Biochemist: The target is protease synthase and sporulation protein PAI 2: MYNLSYFKENNADVVIDFMKQHSFAMLIGVDENNKPVATQVPLLLKQRDGDIILQGHIMKQTDHHKAFEKNKNALVVFSGAHTYVSASLYTNQQQASTWNYMSVHAKGELFFLDDEQLLNMLNELTSHYENNEASPALYKHLPEDYVRRLSKAIIAFEIKVDSLENVFKLSQNRDEKSFDNIVNNLQSGDAEQKAVAEEMQKRKDEIFHK

The starting design is a 73-residue minibinder: GRRERVRREGRAILRSHGVSEENVNFLIEGLAIALERARTPEEKAGMTSFSALVGGDNPALAPAMRRHLERNL

Computed backbone of the complex, before any changes:
Amino acid sequence: MYNLSYFKENNADVVIDFMKQHSFAMLIGVDENNKPVATQVPLLLKQRDGDIILQGHIMKQTDHHKAFEKNKNALVVFSGAHTYVSASLYTNQQQASTWNYMSVHAKGELFFLDDEQLLNMLNELTSHYENNEASPALYKHLPEDYVRRLSKAIIAFEIKVDSLENVFKLSQNRDEKSFDNIVNNLQSGDAEQKAVAEEMQKRKDEIFHK
Amino acid sequence: GRRERVRREGRAILRSHGVSEENVNFLIEGLAIALERARTPEEKAGMTSFSALVGGDNPALAPAMRRHLERNL
């Protein structure tokens, strides 16, 4: 991961909010042959006694379930919007084009939870993603035998985060005219380009006007 | 009948996405319960959404099973 101060978000609340907004994240482990395994999972972020806790579930009998049974080391990658940035947008166009992007890496040990903890987590997860107390898809409206049967195919996990790193590469190293040119160009682009422009604009005063 | 066909088609979907035979059995038993219990449009929507959530660590599976449930509940 890039280790340049320009690209580090130092506000922990901003990093945590980013993780919550990108909570369908990549879970990465290492199998018994030292080969990577990866899957995307929906995550709940909790803060417990100053620790960041990530909770989710995976399907049993998968390569990542088997991997985590033998090696608890986990990497979780939260990815935001990204885009190519043409050097034609710089005041000095004789520089390299690049990519703007946002990423948070969370590392920790993964521990499996028991069946009761799984059911509690599924209740919380449905409430979180439904975000509507009137939704018919809320856990409390589902038949218990239905939930229990489907739950036999999955296992819940928890990761206590012990390392949190980020890159918010948003042209902070460029002059203000180039920065404005990039924002204006991306605002006319697709949804992902507009999302990058929005993140750049939020930070403009902090970068240039201190 | 219909319930047996829907279960057989559900198994084929799950197998084509690499789901283990043990998990196919658990998920299809859940489908059978959904076919028996879901009566109102709200119940059908709720069970469809929960099944998609359960398959969330396999994103290719979640849309396929959602469509199957939507067609048959």

Where does it sit?

Structural biologist: Its second and third helices lie against target helices carrying L122, T126, Y146, R149, L150 and A153, while its loops reach strands around target T39 and M59. All structures and outcomes here are computed predictions, untested by experiment.

Biochemist: Is the binder edit D57I predicted to make it stick better?

Structural biologist: D57, in a loop, hydrogen-bonds to target T39, H64 and the M59 backbone, and rests against I58 and M59. With isoleucine, predicted binding stays roughly where it was, so the start remains the current lead. The mutant's pose is uncertain, leaving unexplained why losing the carboxylate costs so little.

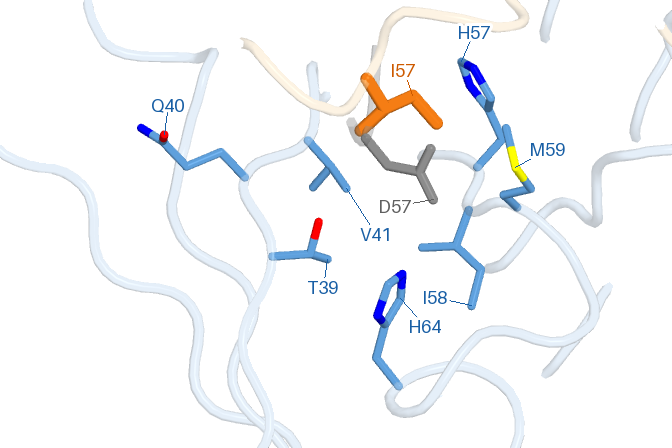
D57I, with the old side chain gray, the new one orange, and target residues including T39, M59 and H64 blue. Dashes in these pictures mark polar contacts in a single prediction; the text counts only contacts that most of the models share.

Biochemist: What do G30D, G46I and G56Q do together?

Structural biologist: These glycines only graze the target: G30 in helix 2 near Y146, R149 and L150, G46 in helix 3 near P136, A137 and L142, and loop G56 near F24, Q40 and P42. The edits weaken predicted binding. No reliable pose emerges; crowding is plausible, but no single edit can be blamed.

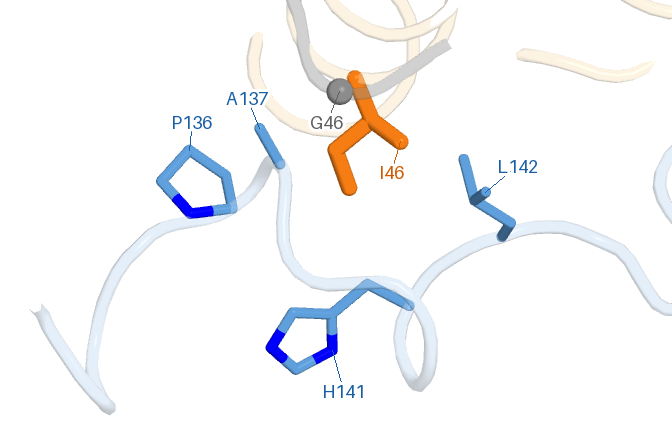
G46I beside target P136, A137, H141 and L142.

Biochemist: After G46F alone, how well is it expected to bind?

Structural biologist: G46 just brushes target P136, A137 and L142, and the mutant probably binds less well than before, according to the prediction. Its placement is unresolved, but there may be little room for a ring beside that target loop.

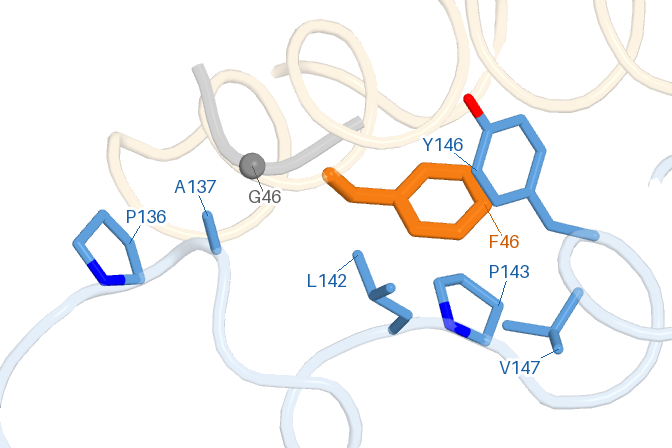
G46F laid onto the earlier design's pose, near target P136, A137 and L142.

Biochemist: How does N23Y stack up against the current lead?

Structural biologist: N23, in helix 2, hydrogen-bonds to the target's K60 backbone and touches A153. The mutant is predicted to fall behind, with no dependable pose. Tyrosine may be too bulky to stand in for a compact amide.

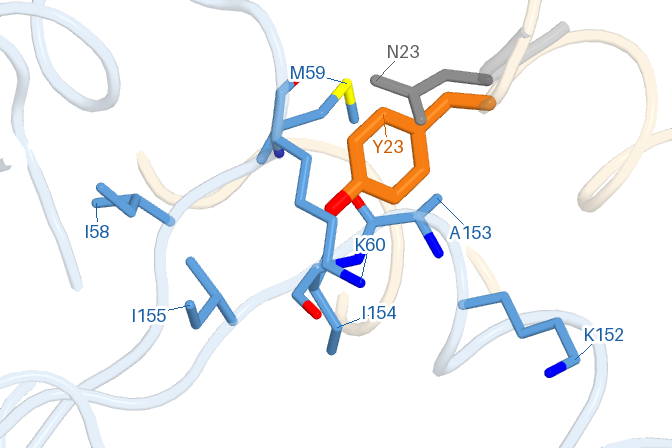
N23Y laid onto the earlier design's pose, near target K60 and A153.

Biochemist: Do F26M, G30M and F50L improve the modelled binding?

Structural biologist: In helix 2, F26 leans on target K152 and A153, and G30 makes scant contact. F50, in helix 3, nestles among target L122, T126, L142, Y146, V147 and L150. The edits make predicted binding worse, and the geometry is unclear. Leucine may underfill that pocket, though either methionine could also be responsible.

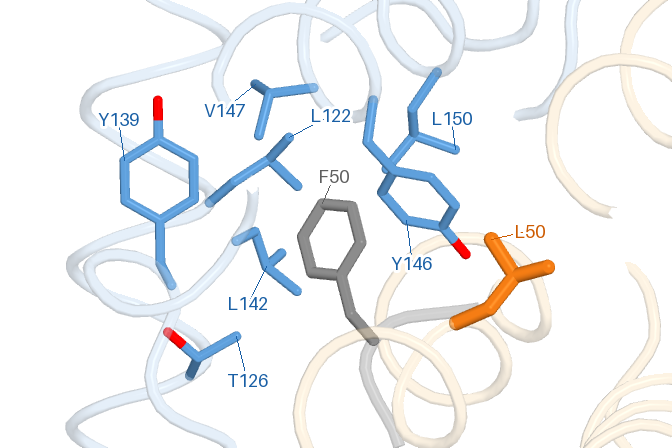
F50L among target L122, L142, Y146 and L150.

Biochemist: What does F50D do by itself, replacing the ring in that pocket?

Structural biologist: It weakens computed binding. There is no trustworthy pose, but burying a charge among mostly nonpolar side chains would cost aspartate its water with little in return.

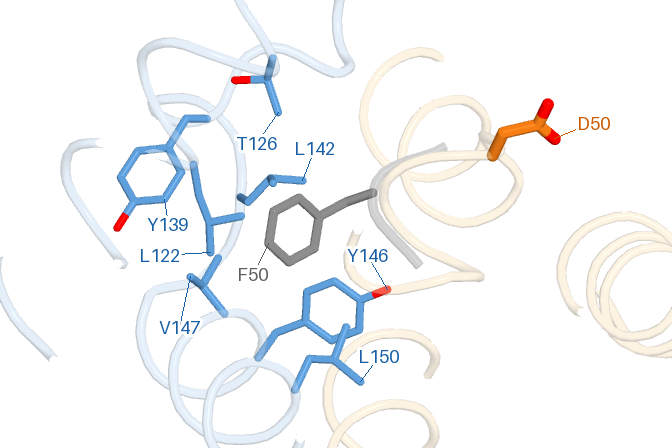
F50D laid onto the earlier design's pose, among target L122, L142, Y146 and L150.

Biochemist: After S51F, how well should it bind?

Structural biologist: S51, in helix 3, hydrogen-bonds to target Y146. The mutant is predicted to bind far better than before and becomes the current lead. F51 lies against target L150, and binder S20 gains contact with target Q61. Covering a leucine is probably worth more than a hydrogen bond that water could also supply.

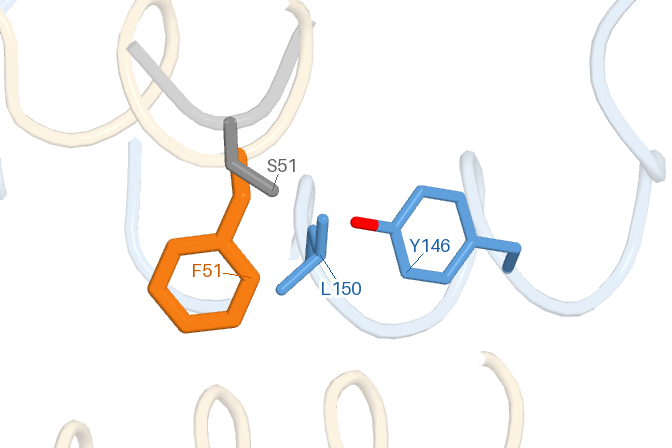
S51F beside target Y146 and L150.

Biochemist: How does a mutant with S20L, E22T and T48M compare with that lead?

Structural biologist: There, loop S20 and E22 in helix 2 both hydrogen-bond to target Q61, while T48 in helix 3 skims Y146. The mutant is predicted to be far behind. L20 still touches Q61 without a hydrogen bond, T22 has no lasting contact, M48 remains marginal, and binder N23 picks up target M59. Losing the polar bonds may explain it, though the edits are not separated.

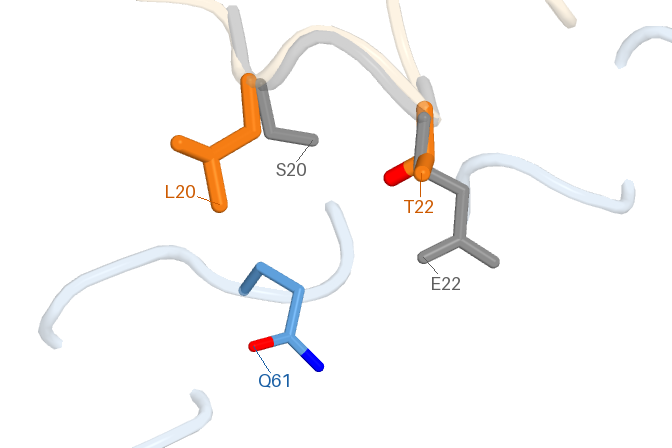
S20L and E22T beside target Q61.

Biochemist: Is F26I expected to tighten binding, replacing the ring against target K152 and A153?

Structural biologist: No, predicted binding stays about where it was, and the lead keeps F26. Isoleucine holds both contacts and adds target R149, while binder E22 settles against target Q61. A nonpolar side chain seems sufficient here, even without a ring.

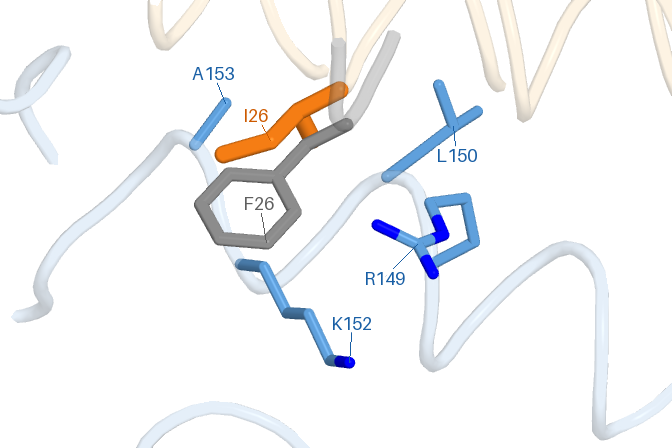
F26I beside target R149, K152 and A153.

Biochemist: What does G56A do?

Structural biologist: In the current lead, this loop glycine only brushes target F24. Alanine strengthens predicted binding and is carried forward. It meets target P42, probably filling a small gap with its methyl group, and may also stiffen the loop.

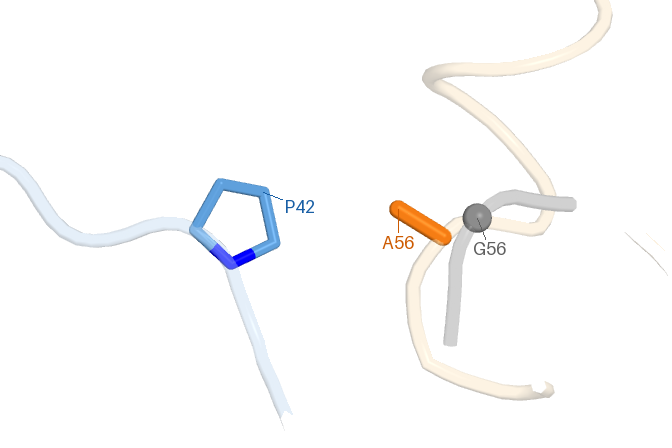
G56A beside target P42.

Biochemist: After R37V, F50W and F51L, what is the expectation?

Structural biologist: R37, in helix 2, forms a salt bridge with target D145, F50 fills its pocket, and F51 covers target L150. The mutant is expected to bind far less well, and cannot be placed reliably. The lost charge pair, an oversized tryptophan and reduced cover on L150 could each contribute.

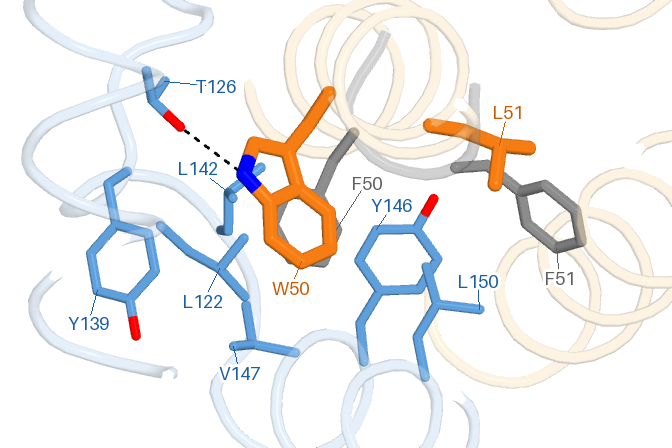
F50W and F51L among target L122, L142, Y146 and L150.

Biochemist: Where does F51D stand, giving up the ring on target L150?

Structural biologist: Far behind the current lead in predicted binding. D51 hardly reaches target Y146 or L150. Like serine, it is short and polar, which supports the idea that this position needs nonpolar bulk.

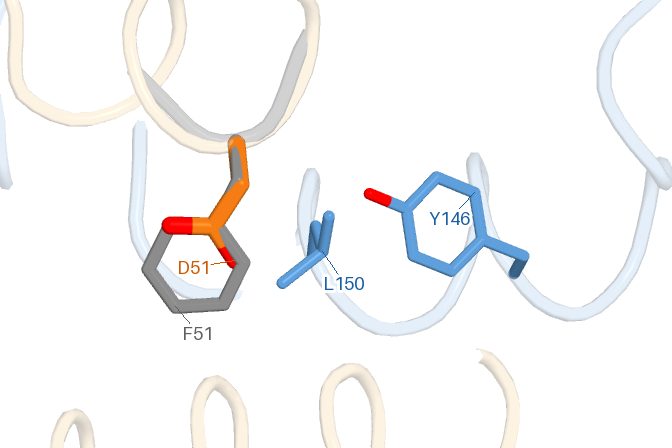
F51D beside target Y146 and L150.

Biochemist: Are N23Q, G55I and P59V predicted to make it stick better?

Structural biologist: N23 bonds to the target's K60 backbone and touches A153, G55 in helix 3 grazes target M59, and binder loop residue P59 has no steady partner. Yes, the edits improve predicted binding, and all three enter the current lead. Q23 lies against target M59, K60 and A153 without the old hydrogen bond, I55 covers M59, and V59 meets target F24 and Q40. Binder F50 also contacts target T126, and the backbone of binder V54 hydrogen-bonds to target H57. Broader packing over the strands probably helps, but the credit belongs to the group.

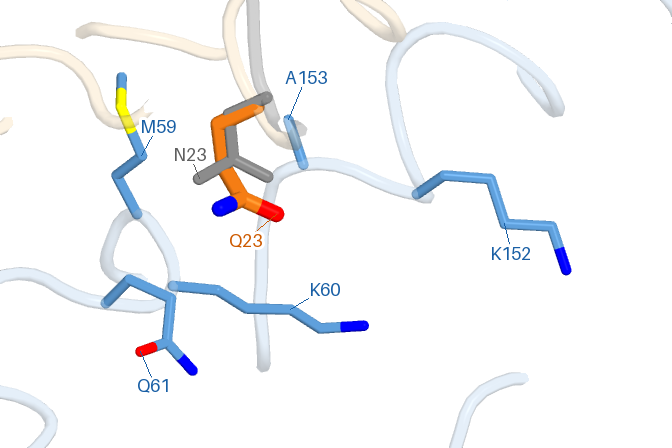
N23Q beside target M59, K60 and A153.

Biochemist: What does Q23Y do, replacing the glutamine against target M59, K60 and A153?

Structural biologist: It weakens modelled binding. Y23 touches target K60, Q61, K152 and A153 but leaves M59, and binder F26 loses A153. Tyrosine fares worse than either amide, perhaps because its ring disturbs neighbouring packing.

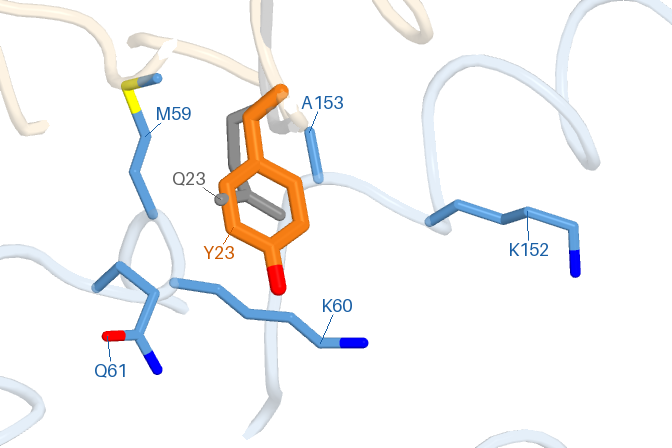
Q23Y beside target M59, K60, Q61, K152 and A153.

Biochemist: After F50T, L53I and D57L, how well should it bind?

Structural biologist: F50 occupies the pocket, L53 in helix 3 touches target L125 and bonds through its backbone to H57, and binder D57 hydrogen-bonds to target T39, M59 and H64. The prediction is far weaker binding than before, with no settled pose. Since D57I is roughly neutral in the starting design, I suspect the underfilled pocket, but the other edits cannot be cleared.

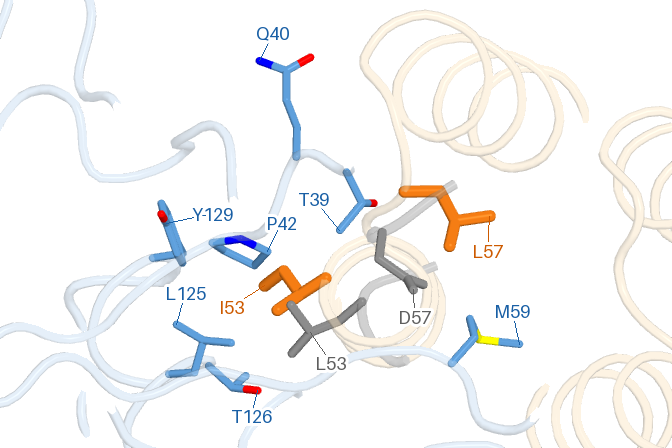
D57L and L53I near target T39, M59, L125 and T126.

Biochemist: How does the mutant with E42H, F50P and F51M measure up?

Structural biologist: All are in helix 3, with E42 against target P136, F50 in the pocket and F51 on target L150. The mutant is predicted to trail the current lead badly, and its contacts are uncertain. Proline removes the ring and may distort the helix, although its effect is not isolated.

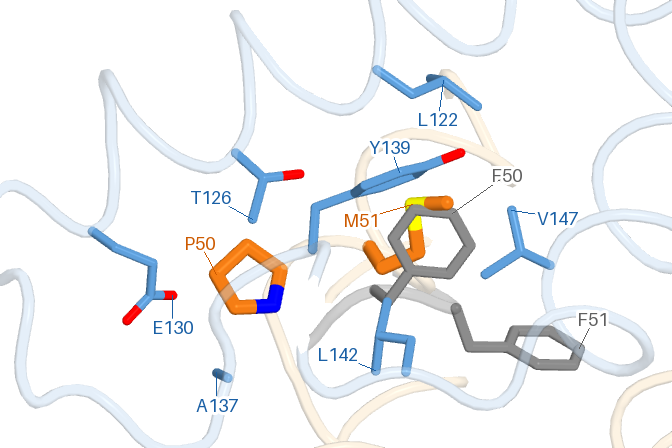
F50P and F51M near target L122, T126, L142 and V147.

Biochemist: Does I33Q improve predicted binding?

Structural biologist: I33, in helix 2, sits against target D145, Y146 and R149. No, the edit makes predicted binding far worse. Q33 merely grazes R149. Binder Q23 and F26 both lose target A153, with Q23 trading its K60 packing for a backbone hydrogen bond and F26 engaging R149. Despite the charges nearby, this spot seems to need a nonpolar partner for the tyrosine ring and the arginine's carbon chain.

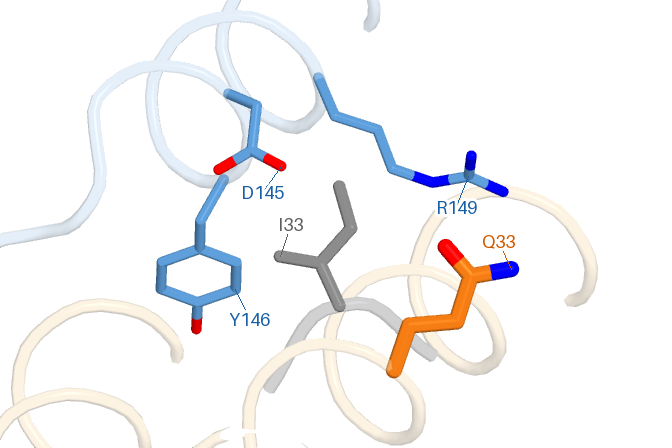
I33Q beside target D145, Y146 and R149.

Biochemist: What does V59A do, trimming the loop valine on target F24 and Q40?

Structural biologist: Nothing notable; predicted binding holds steady, and the lead keeps V59. Alanine makes no persistent contact, so that packing appears dispensable. This hints that N23Q, G55I or both matter more in their shared gain.

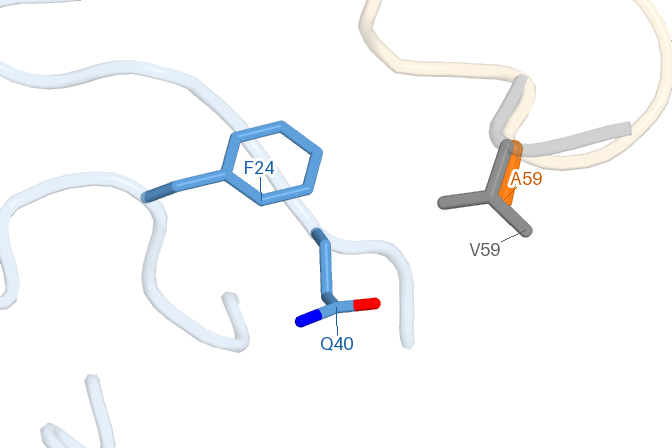
V59A beside target F24 and Q40.

Biochemist: Which design ranks best overall?

Structural biologist: The one carrying N23Q, S51F, G55I, G56A and P59V, which is predicted to bind far better than the start and has a confidently modelled interface: GRRERVRREGRAILRSHGVSEEQVNFLIEGLAIALERARTPEEKAGMTSFFALVIADNVALAPAMRRHLERNL

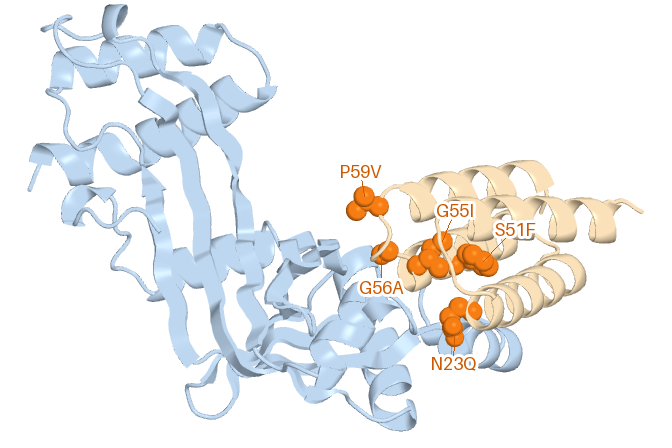
The whole final complex, target pale blue and binder pale orange, with side chains that differ from the start as orange spheres.

Biochemist: What does this target want from a binder?

Structural biologist: The predictions favor a nonpolar core against the target's helices: binder F50 in the pocket, F51 over target L150, and I33 against target Y146 and R149. Binder position 26 accepts phenylalanine or isoleucine. Toward the strands, they favor alanine at 56 against target P42 and, on shared evidence, Q23 and I55 around target M59, while binder position 59 takes valine or alanine.

They also favor keeping binder S20 and E22 as polar partners for target Q61, and R37 opposite target D145, though only combined edits support this. They disfavor aspartate at binder positions 50 and 51, glutamine at 33, tyrosine at 23, and bulky replacements for G46.